Client: The target is UPF0102 protein E4695_05495 from Alcaligenaceae: MSQPFTPAALARLAQRRALQRRTRGGNTQPKHLRQSPTQRIGQRYEDRAAQYLQEQGLCILTRNATSPFGEIDLIATDQHTLVFVEVRYRHHAYFDGAAASVNRSKQQRIRLSASFLLSHLCQQHFGGKLPPCRFDVVAFTDAELLWIPDAFT

The starting minibinder is: MFFPFAQFFQILKTLAEANGDEKRKELMKLLKELRKKGSFDDPKDFLRFSKSEESKKILKKLKKIMSKKDFKALLSIKQSFVKEAKKEQ

Predicted starting complex, target first:
């Protein structure tokens, strides 16, 4: 049984291992680590919300979309519906108290941000046609997640 | 294709629909009247709108029902669209 690997195969294997440099990934992506501590905490909840919604069958289109009226945490599709998602962290008791968990001023800024982005989203994802739209909330209380579809209009 | 008036008009429509009161009804009337003047997908139409008496009425009503922060943002958006519309002349 003296059929060793060919010299070319061994060279390719050695090249693959030499190119497997864990620190080079850090050198080529310096800006992805420049978030403040508060932004990192908020992004963890947004990441968990996005993962949860994907498990429920939604497709995530955009994260942290910016407008002059504020940011929209997640933008997704649920079949043919365009879904704008607000991700929140609150004590559990107050969220059970309602749709009022996102106050009216914040709701209006989310609506305005959605309206600002809508023309672009329609062109990019819906062939220039206006889809049905919906506003969802994903709320975190300590360690629990509550998804509220159609939380406000 | 991106049209500044269409996007700005959608923002105004969203504001008019949000309150469900008499201010909303009058705003919707003004917006419908603007829509009847034809489609303002053209930069020249948006520039005429931005200087019109109808736009002044709409902005005065919105100033009374919007927070100061949001109204300032709306004016900033309007100015940006005016700038883009002038480039298209």
């Amino acid at each position: 049984m003296s059929q060793p690997f060919t010299p070319a195969a061994l060279a390719r294997l050695a090249q693959r291992r030499a190119l497997q440099r864990r620190t080079r990934g850090g050198n080529t992506q310096p800006k992805h680590l420049r978030q403040s501590p508060t932004q990192r905490i908020g992004q963890r909840y947004e990441d968990r919300a996005a993962q949860y919604l994907q498990e429920q069958g939604l497709c995530i289109l955009t994260r942290n979309a910016t407008s002059p009226f504020g940011e929209i945490d997640l933008i997704a599709t649920d079949q043919h519906t365009l879904v704008f998602v607000e991700v929140r962290y609150r004590h559990h008791a107050y969220f059970d108290g309602a749709a009022a968990s996102v106050n009216r001023s914040k709701q209006q800024r989310i609506r305005l941000s959605a309206s600002f982005l809508l023309s672009h989203l329609c062109q990019q994802h819906f062939g220039g046609k206006l889809p049905p739209c919906r506003f969802d909330v994903v709320a975190f209380t300590d360690a629990e997640l509550l998804w509220i579809p159609d939380a406000f209009t | 294709m991106f049209f500044p008036f269409a996007q700005f008009f959608q923002i105004l429509k969203t504001l008019a629909e949000a309150n469900g009161d008499e201010k909303r009804k009058e705003l919707m009337k003004l917006l419908k009247e603007l829509r009847k003047k034809g489609s303002f997908d053209d930069p020249k139409d948006f520039l005429r709108f931005s200087k019109s008496e109808e736009s002044k009425k709409i902005l005065k009503k919105l100033k009374k029902i919007m927070s100061k922060k949001d109204f300032k943002a709306l004016l900033s958006i309007k100015q940006s669209f005016v700038k883009e519309a002038k480039k298209e002349q």

Consultant: All structures and outcomes here come from a prediction model, not measurements, and real binding may differ.

Client: The first step makes the binder mutations Met1Ser and Thr14Ile. Met1 grazes the target's Gln123, while Thr14 rests against its Arg111 and hydrogen-bonds to Ser115. What happens?

Consultant: The design ranks far higher and becomes the template for further mutations. Ser1 remains peripheral, while Ile14 packs against the target's Arg111 and Leu112. The pose shifts: binder Glu17 gains a salt bridge to target Arg111, though binder Gln7 loses a backbone hydrogen bond to target Phe116. Extra nonpolar contact may help, but neither mutation is isolated.

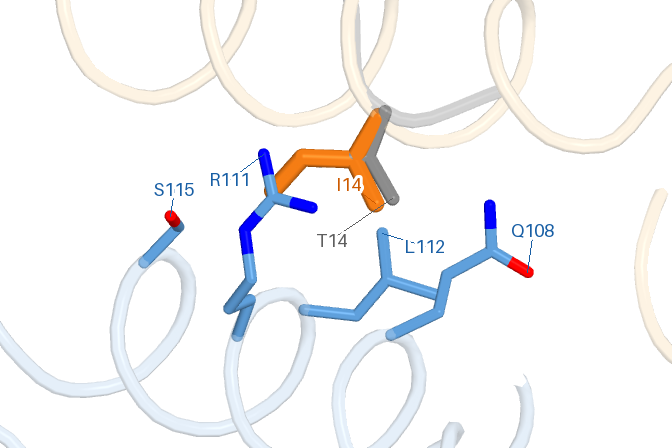
Thr14Ile near target Arg111, Leu112 and Ser115, with the old binder overlaid on the new pose (old side chain gray, new orange, target blue). Dashes in these pictures mark polar contacts in a single prediction; the description keeps to bonds found in a majority of the models.

Client: Next come Ile11Leu and Ser80His. Ile11, in the binder's first helix, meets the target's Phe69 and Leu112; Ser80, in the fifth, has no steady partner.

Consultant: This ranks far lower, with no reliable pose. Leucine branches differently from isoleucine and might fit poorly, but either mutation could be responsible.

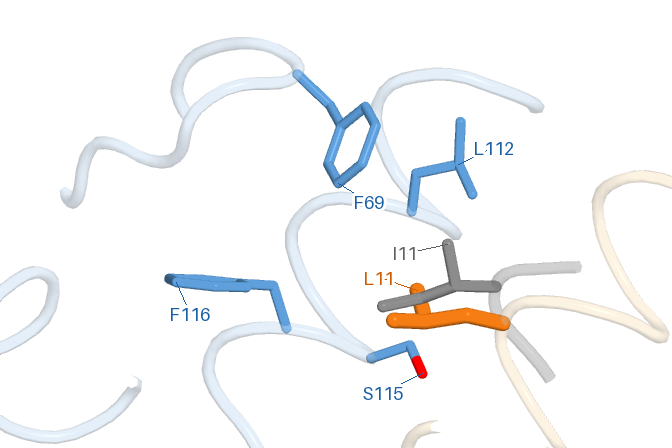
Ile11Leu with target Phe69, Leu112, Ser115 and Phe116.

Client: What about Ile11Phe with Phe3Lys? Loop residue Phe3 brushes the target's Ser119, Cys122, Gly128 and Leu130.

Consultant: The pair is expected to reduce affinity sharply, and the binder cannot be placed confidently. A ring may crowd position 11, or lysine may suit its largely nonpolar surroundings badly.

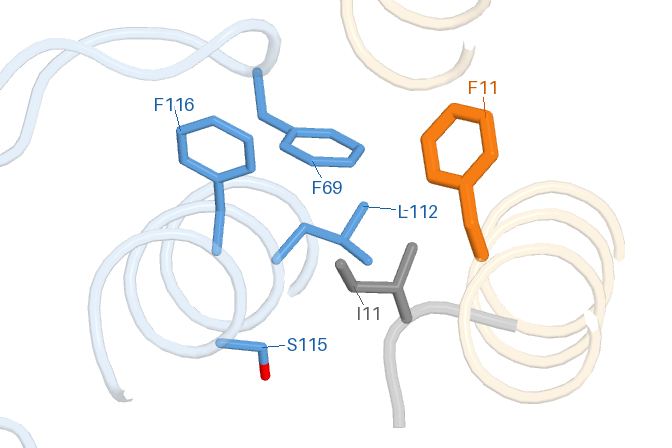
Ile11Phe among target Phe69, Leu112, Ser115 and Phe116.

Client: And Glu17Asp with Ala73Met? Glu17 pairs with the target's Arg111, and Ala73 lightly contacts its Pro68.

Consultant: They rank far lower, without a dependable pose. Aspartate may be too short for the salt bridge, or methionine too bulky.

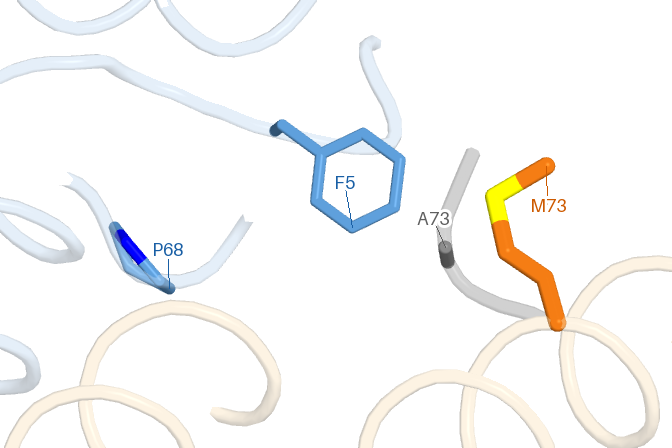
Ala73Met beside target Phe5 and Pro68.

Client: Lys56Gln changes a fourth-helix residue with no lasting target contact.

Consultant: The ranking hardly moves. Glutamine finds no partner either, so the template stays.

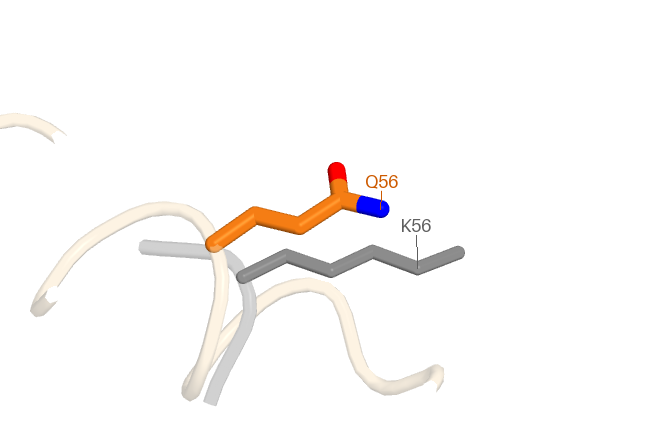
Lys56Gln, with no target residue nearby.

Client: How about Ser1Asp and Ile11Lys? Ser1 skims the target's Gln123 and Gly128, and Ile11 still meets its Phe69 and Leu112.

Consultant: That variant ranks far lower and has no trustworthy pose. Burying a charge among nonpolar side chains is costly, making Lys11 a suspect, though Asp1 may contribute.

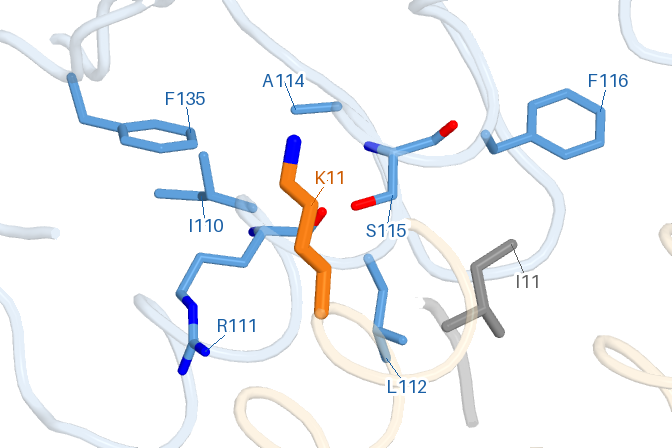
Ile11Lys overlaid on the earlier pose, near target Arg111, Leu112, Ser115 and Phe116.

Client: Gln79Glu adds a charge in the fifth helix, where Gln79 has no steady target partner.

Consultant: Predicted affinity is essentially unchanged. Glutamate also stays clear of the target.

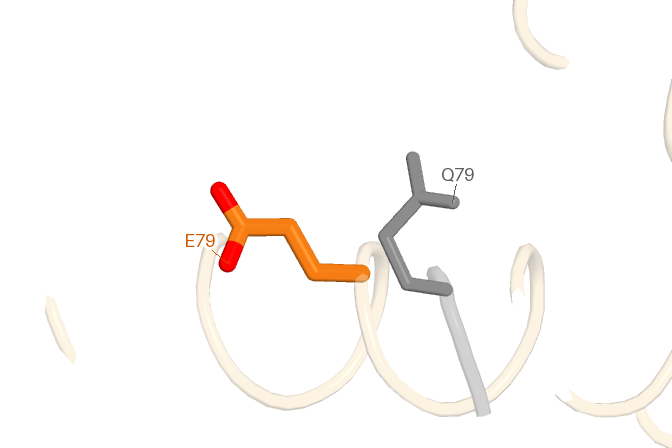
Gln79Glu, with no target residue in range.

Client: Now Leu15Ile and Ala18His. Leu15 lies against the target's Leu112, and Ala18 just reaches its Gln108.

Consultant: The result ranks level with the template, and neither is kept. Ile15 preserves the nonpolar contact, and His18 leans on target Gln108 without evident benefit.

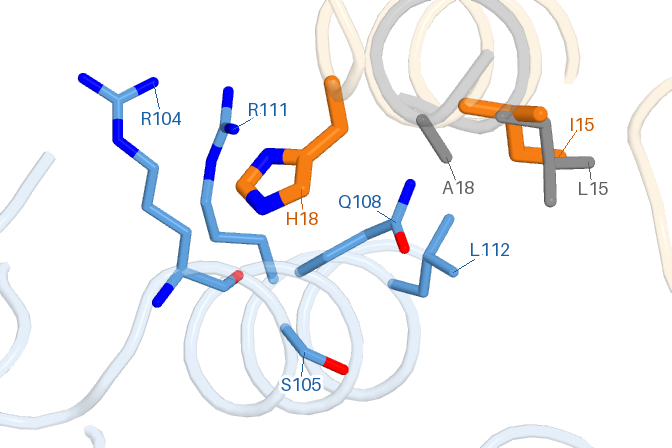
Ala18His and Leu15Ile near target Gln108, Arg111 and Leu112.

Client: Does Lys63Glu matter? Lys63, in the fourth helix, makes no regular target contact.

Consultant: It ranks about the same. The reversed charge remains outside the interface.

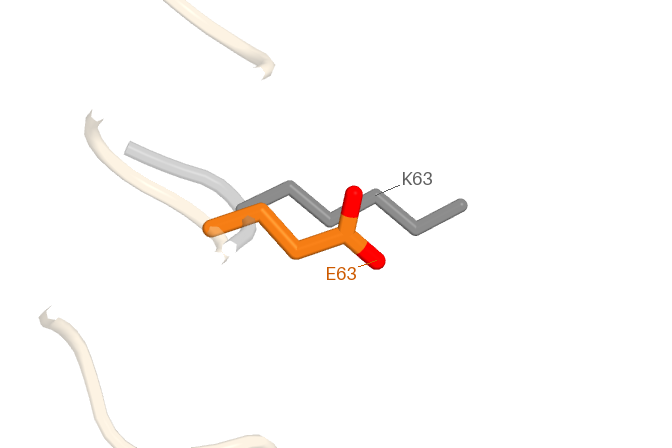
Lys63Glu, with no target residue close by.

Client: Then Gln10Ser with Ser76Trp. Gln10 grazes the target's Arg111 and Ser115, while Ser76 has no stable contact.

Consultant: No real change in affinity is expected, so the template stands. The pose shifts, Ser10 brushes target Ser115, and Trp76 settles against target Met1 and Phe116. Added contact evidently need not improve a design.

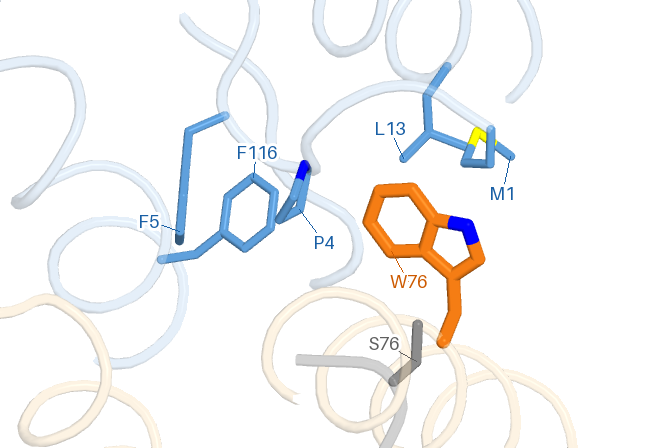
Ser76Trp near target Met1, Phe5 and Phe116.

Client: What does Ile77Met do? Ile77 nestles against the target's Pro68, Phe69 and Phe116.

Consultant: It ranks lower. Methionine keeps both phenylalanines but loses the proline, although binder residues 11, 76 and 80 gain contacts. Compact, branched isoleucine probably fits this patch better than a flexible chain.

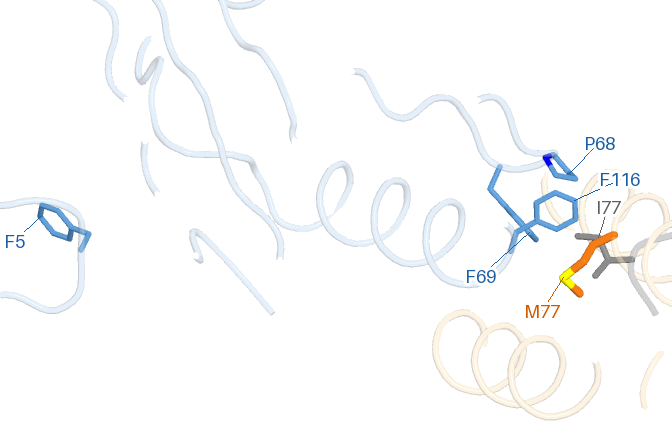
Ile77Met with target Phe5, Pro68, Phe69 and Phe116.

Client: And Ile14Phe, where isoleucine packs against the target's Arg111 and Leu112?

Consultant: A large drop in affinity is predicted, and no convincing pose emerges. The site probably welcomes a nonpolar side chain but lacks room for a ring.

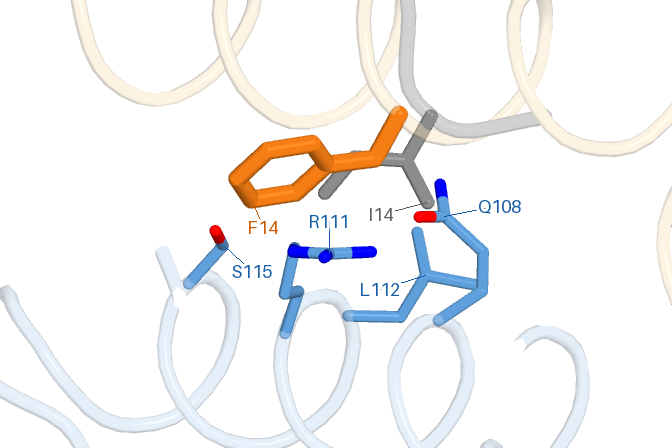
Ile14Phe among target Gln108, Arg111, Leu112 and Ser115.

Client: Next are Gln7Val and Gln10Asn. Gln7 rests on the target's Leu118, and Gln10 skims its Arg111 and Ser115.

Consultant: Together they rank far lower. Both shorter side chains only brush target Ser115. Losing the Leu118 contact may matter, but the mutations' effects cannot be separated.

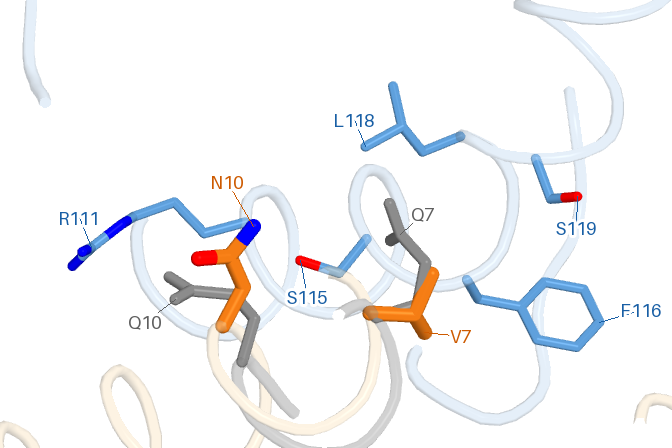
Gln7Val and Gln10Asn near target Arg111, Ser115 and Leu118.

Client: What if Gln7Leu alone changes that neighbor of the target's Leu118?

Consultant: This too ranks far lower. Leucine contacts target Leu118 and Ser119, but the pose shifts and binder Glu17 loses its salt bridge. Glutamine's length or polar tip may help position the helix, which would fit the valine result too.

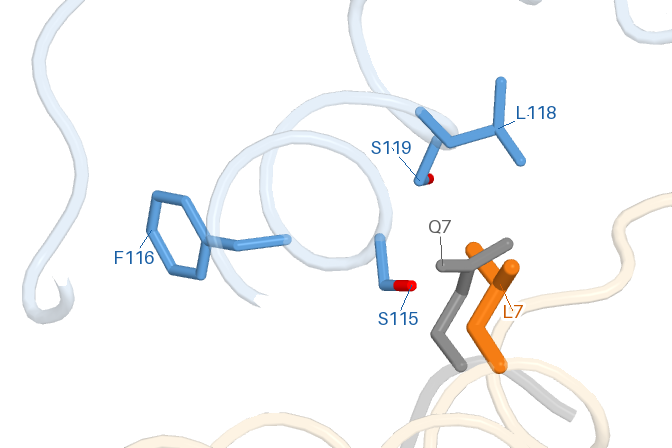
Gln7Leu beside target Ser115, Phe116, Leu118 and Ser119.

Client: And Ser80His by itself, replacing a serine with no steady target contact?

Consultant: It is expected to enhance affinity and becomes the template. His80 packs against the target's Phe116, plausibly because its ring reaches where serine cannot. Binder Ile11 also trades target Phe69 for Phe116. This points to Ile11Leu as the problem in the earlier pairing.

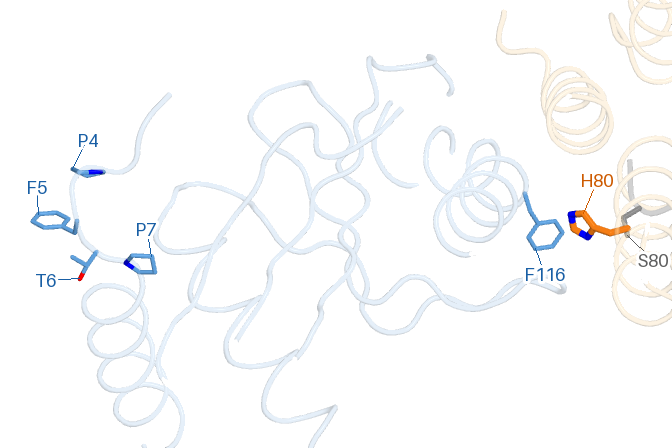
Ser80His near target Pro4, Phe5 and Phe116.

Client: Asp70Pro alters a fifth-helix residue that forms a salt bridge with the target's Arg109.

Consultant: The design ranks far lower, and its placement becomes uncertain. Proline removes the charge and may distort the helix; either could explain the loss.

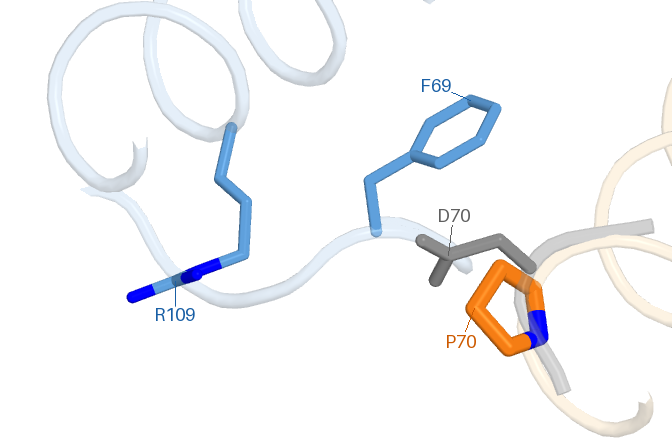
Asp70Pro with target Phe69 and Arg109.

Client: What about Ala18Asp? In this template, loop residue Ala18 has no consistent target contact.

Consultant: It ranks higher and is carried forward. Aspartate has no steady partner either, so contacts do not explain the gain. A negative charge might complement the target's arginine-rich helix from a distance.

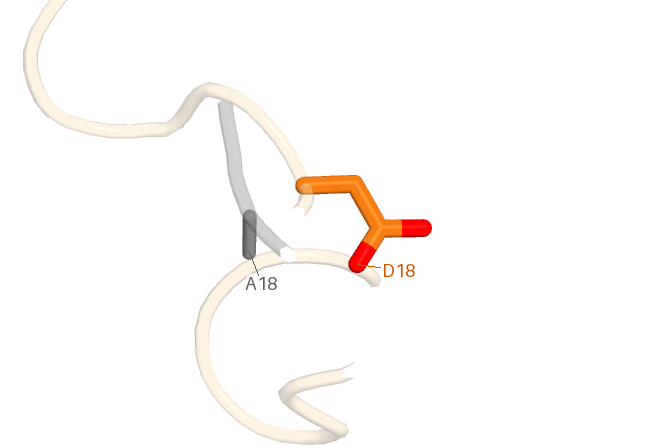
Ala18Asp, with no target residue close enough to show.

Client: Now Ile11Ala with Ala73Gly. Ile11 sits against the target's Leu112, Ser115 and Phe116, and Ala73 against its Pro68 and Phe69.

Consultant: Expect sharply reduced affinity; no credible pose is found. Both mutations remove nonpolar bulk, and glycine can loosen a helix, so either may be responsible.

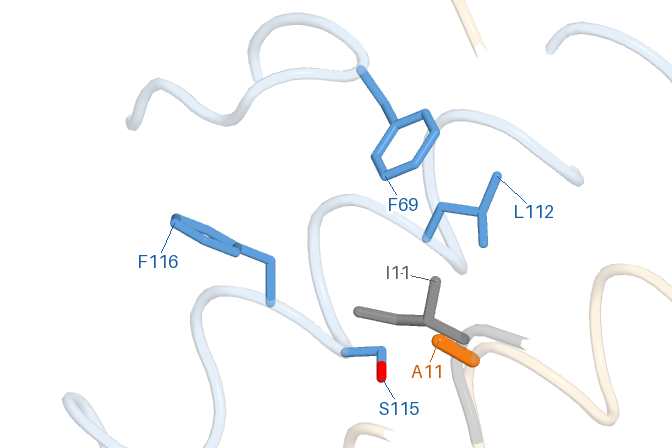
Ile11Ala with target Phe69, Leu112, Ser115 and Phe116.

Client: Which design is best overall?

Consultant: The template carrying Met1Ser, Thr14Ile, Ala18Asp and Ser80His. It ranks far higher than the start, with a confidently predicted interface: SFFPFAQFFQILKILAEDNGDEKRKELMKLLKELRKKGSFDDPKDFLRFSKSEESKKILKKLKKIMSKKDFKALLSIKQHFVKEAKKEQ

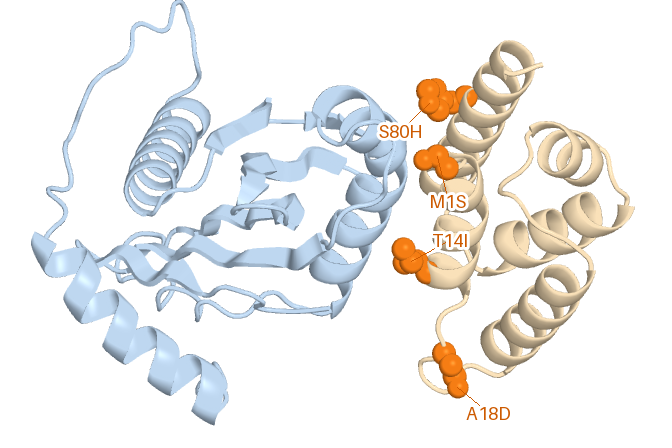
The final complex, with the target pale blue, the binder pale orange and the changed side chains as orange spheres.

Client: So what does this target want from a binder?

Consultant: The predictions favor closely fitted nonpolar side chains on two helices. In the binder's first helix, Ile11, Ile14 and Leu15 cover the target's Leu112 and its surroundings, while Gln7 meets target Leu118. In the fifth, small Ala73 and branched Ile77 fit against target Pro68 and Phe69, and Ile77 and the His80 ring meet target Phe116.

Acidic residues complement this core: binder Glu17 pairs with target Arg111, and binder Asp70 with target Arg109. Aspartate is also favored at binder position 18, for unclear reasons.

On the binder, avoid a ring at 14, leucine at 7, proline at 70 and methionine at 77. Keep Ile11 and Ala73, since every variant changing them ranks far lower, though always alongside another mutation. Positions 56, 63 and 79 appear tolerant, with little to gain.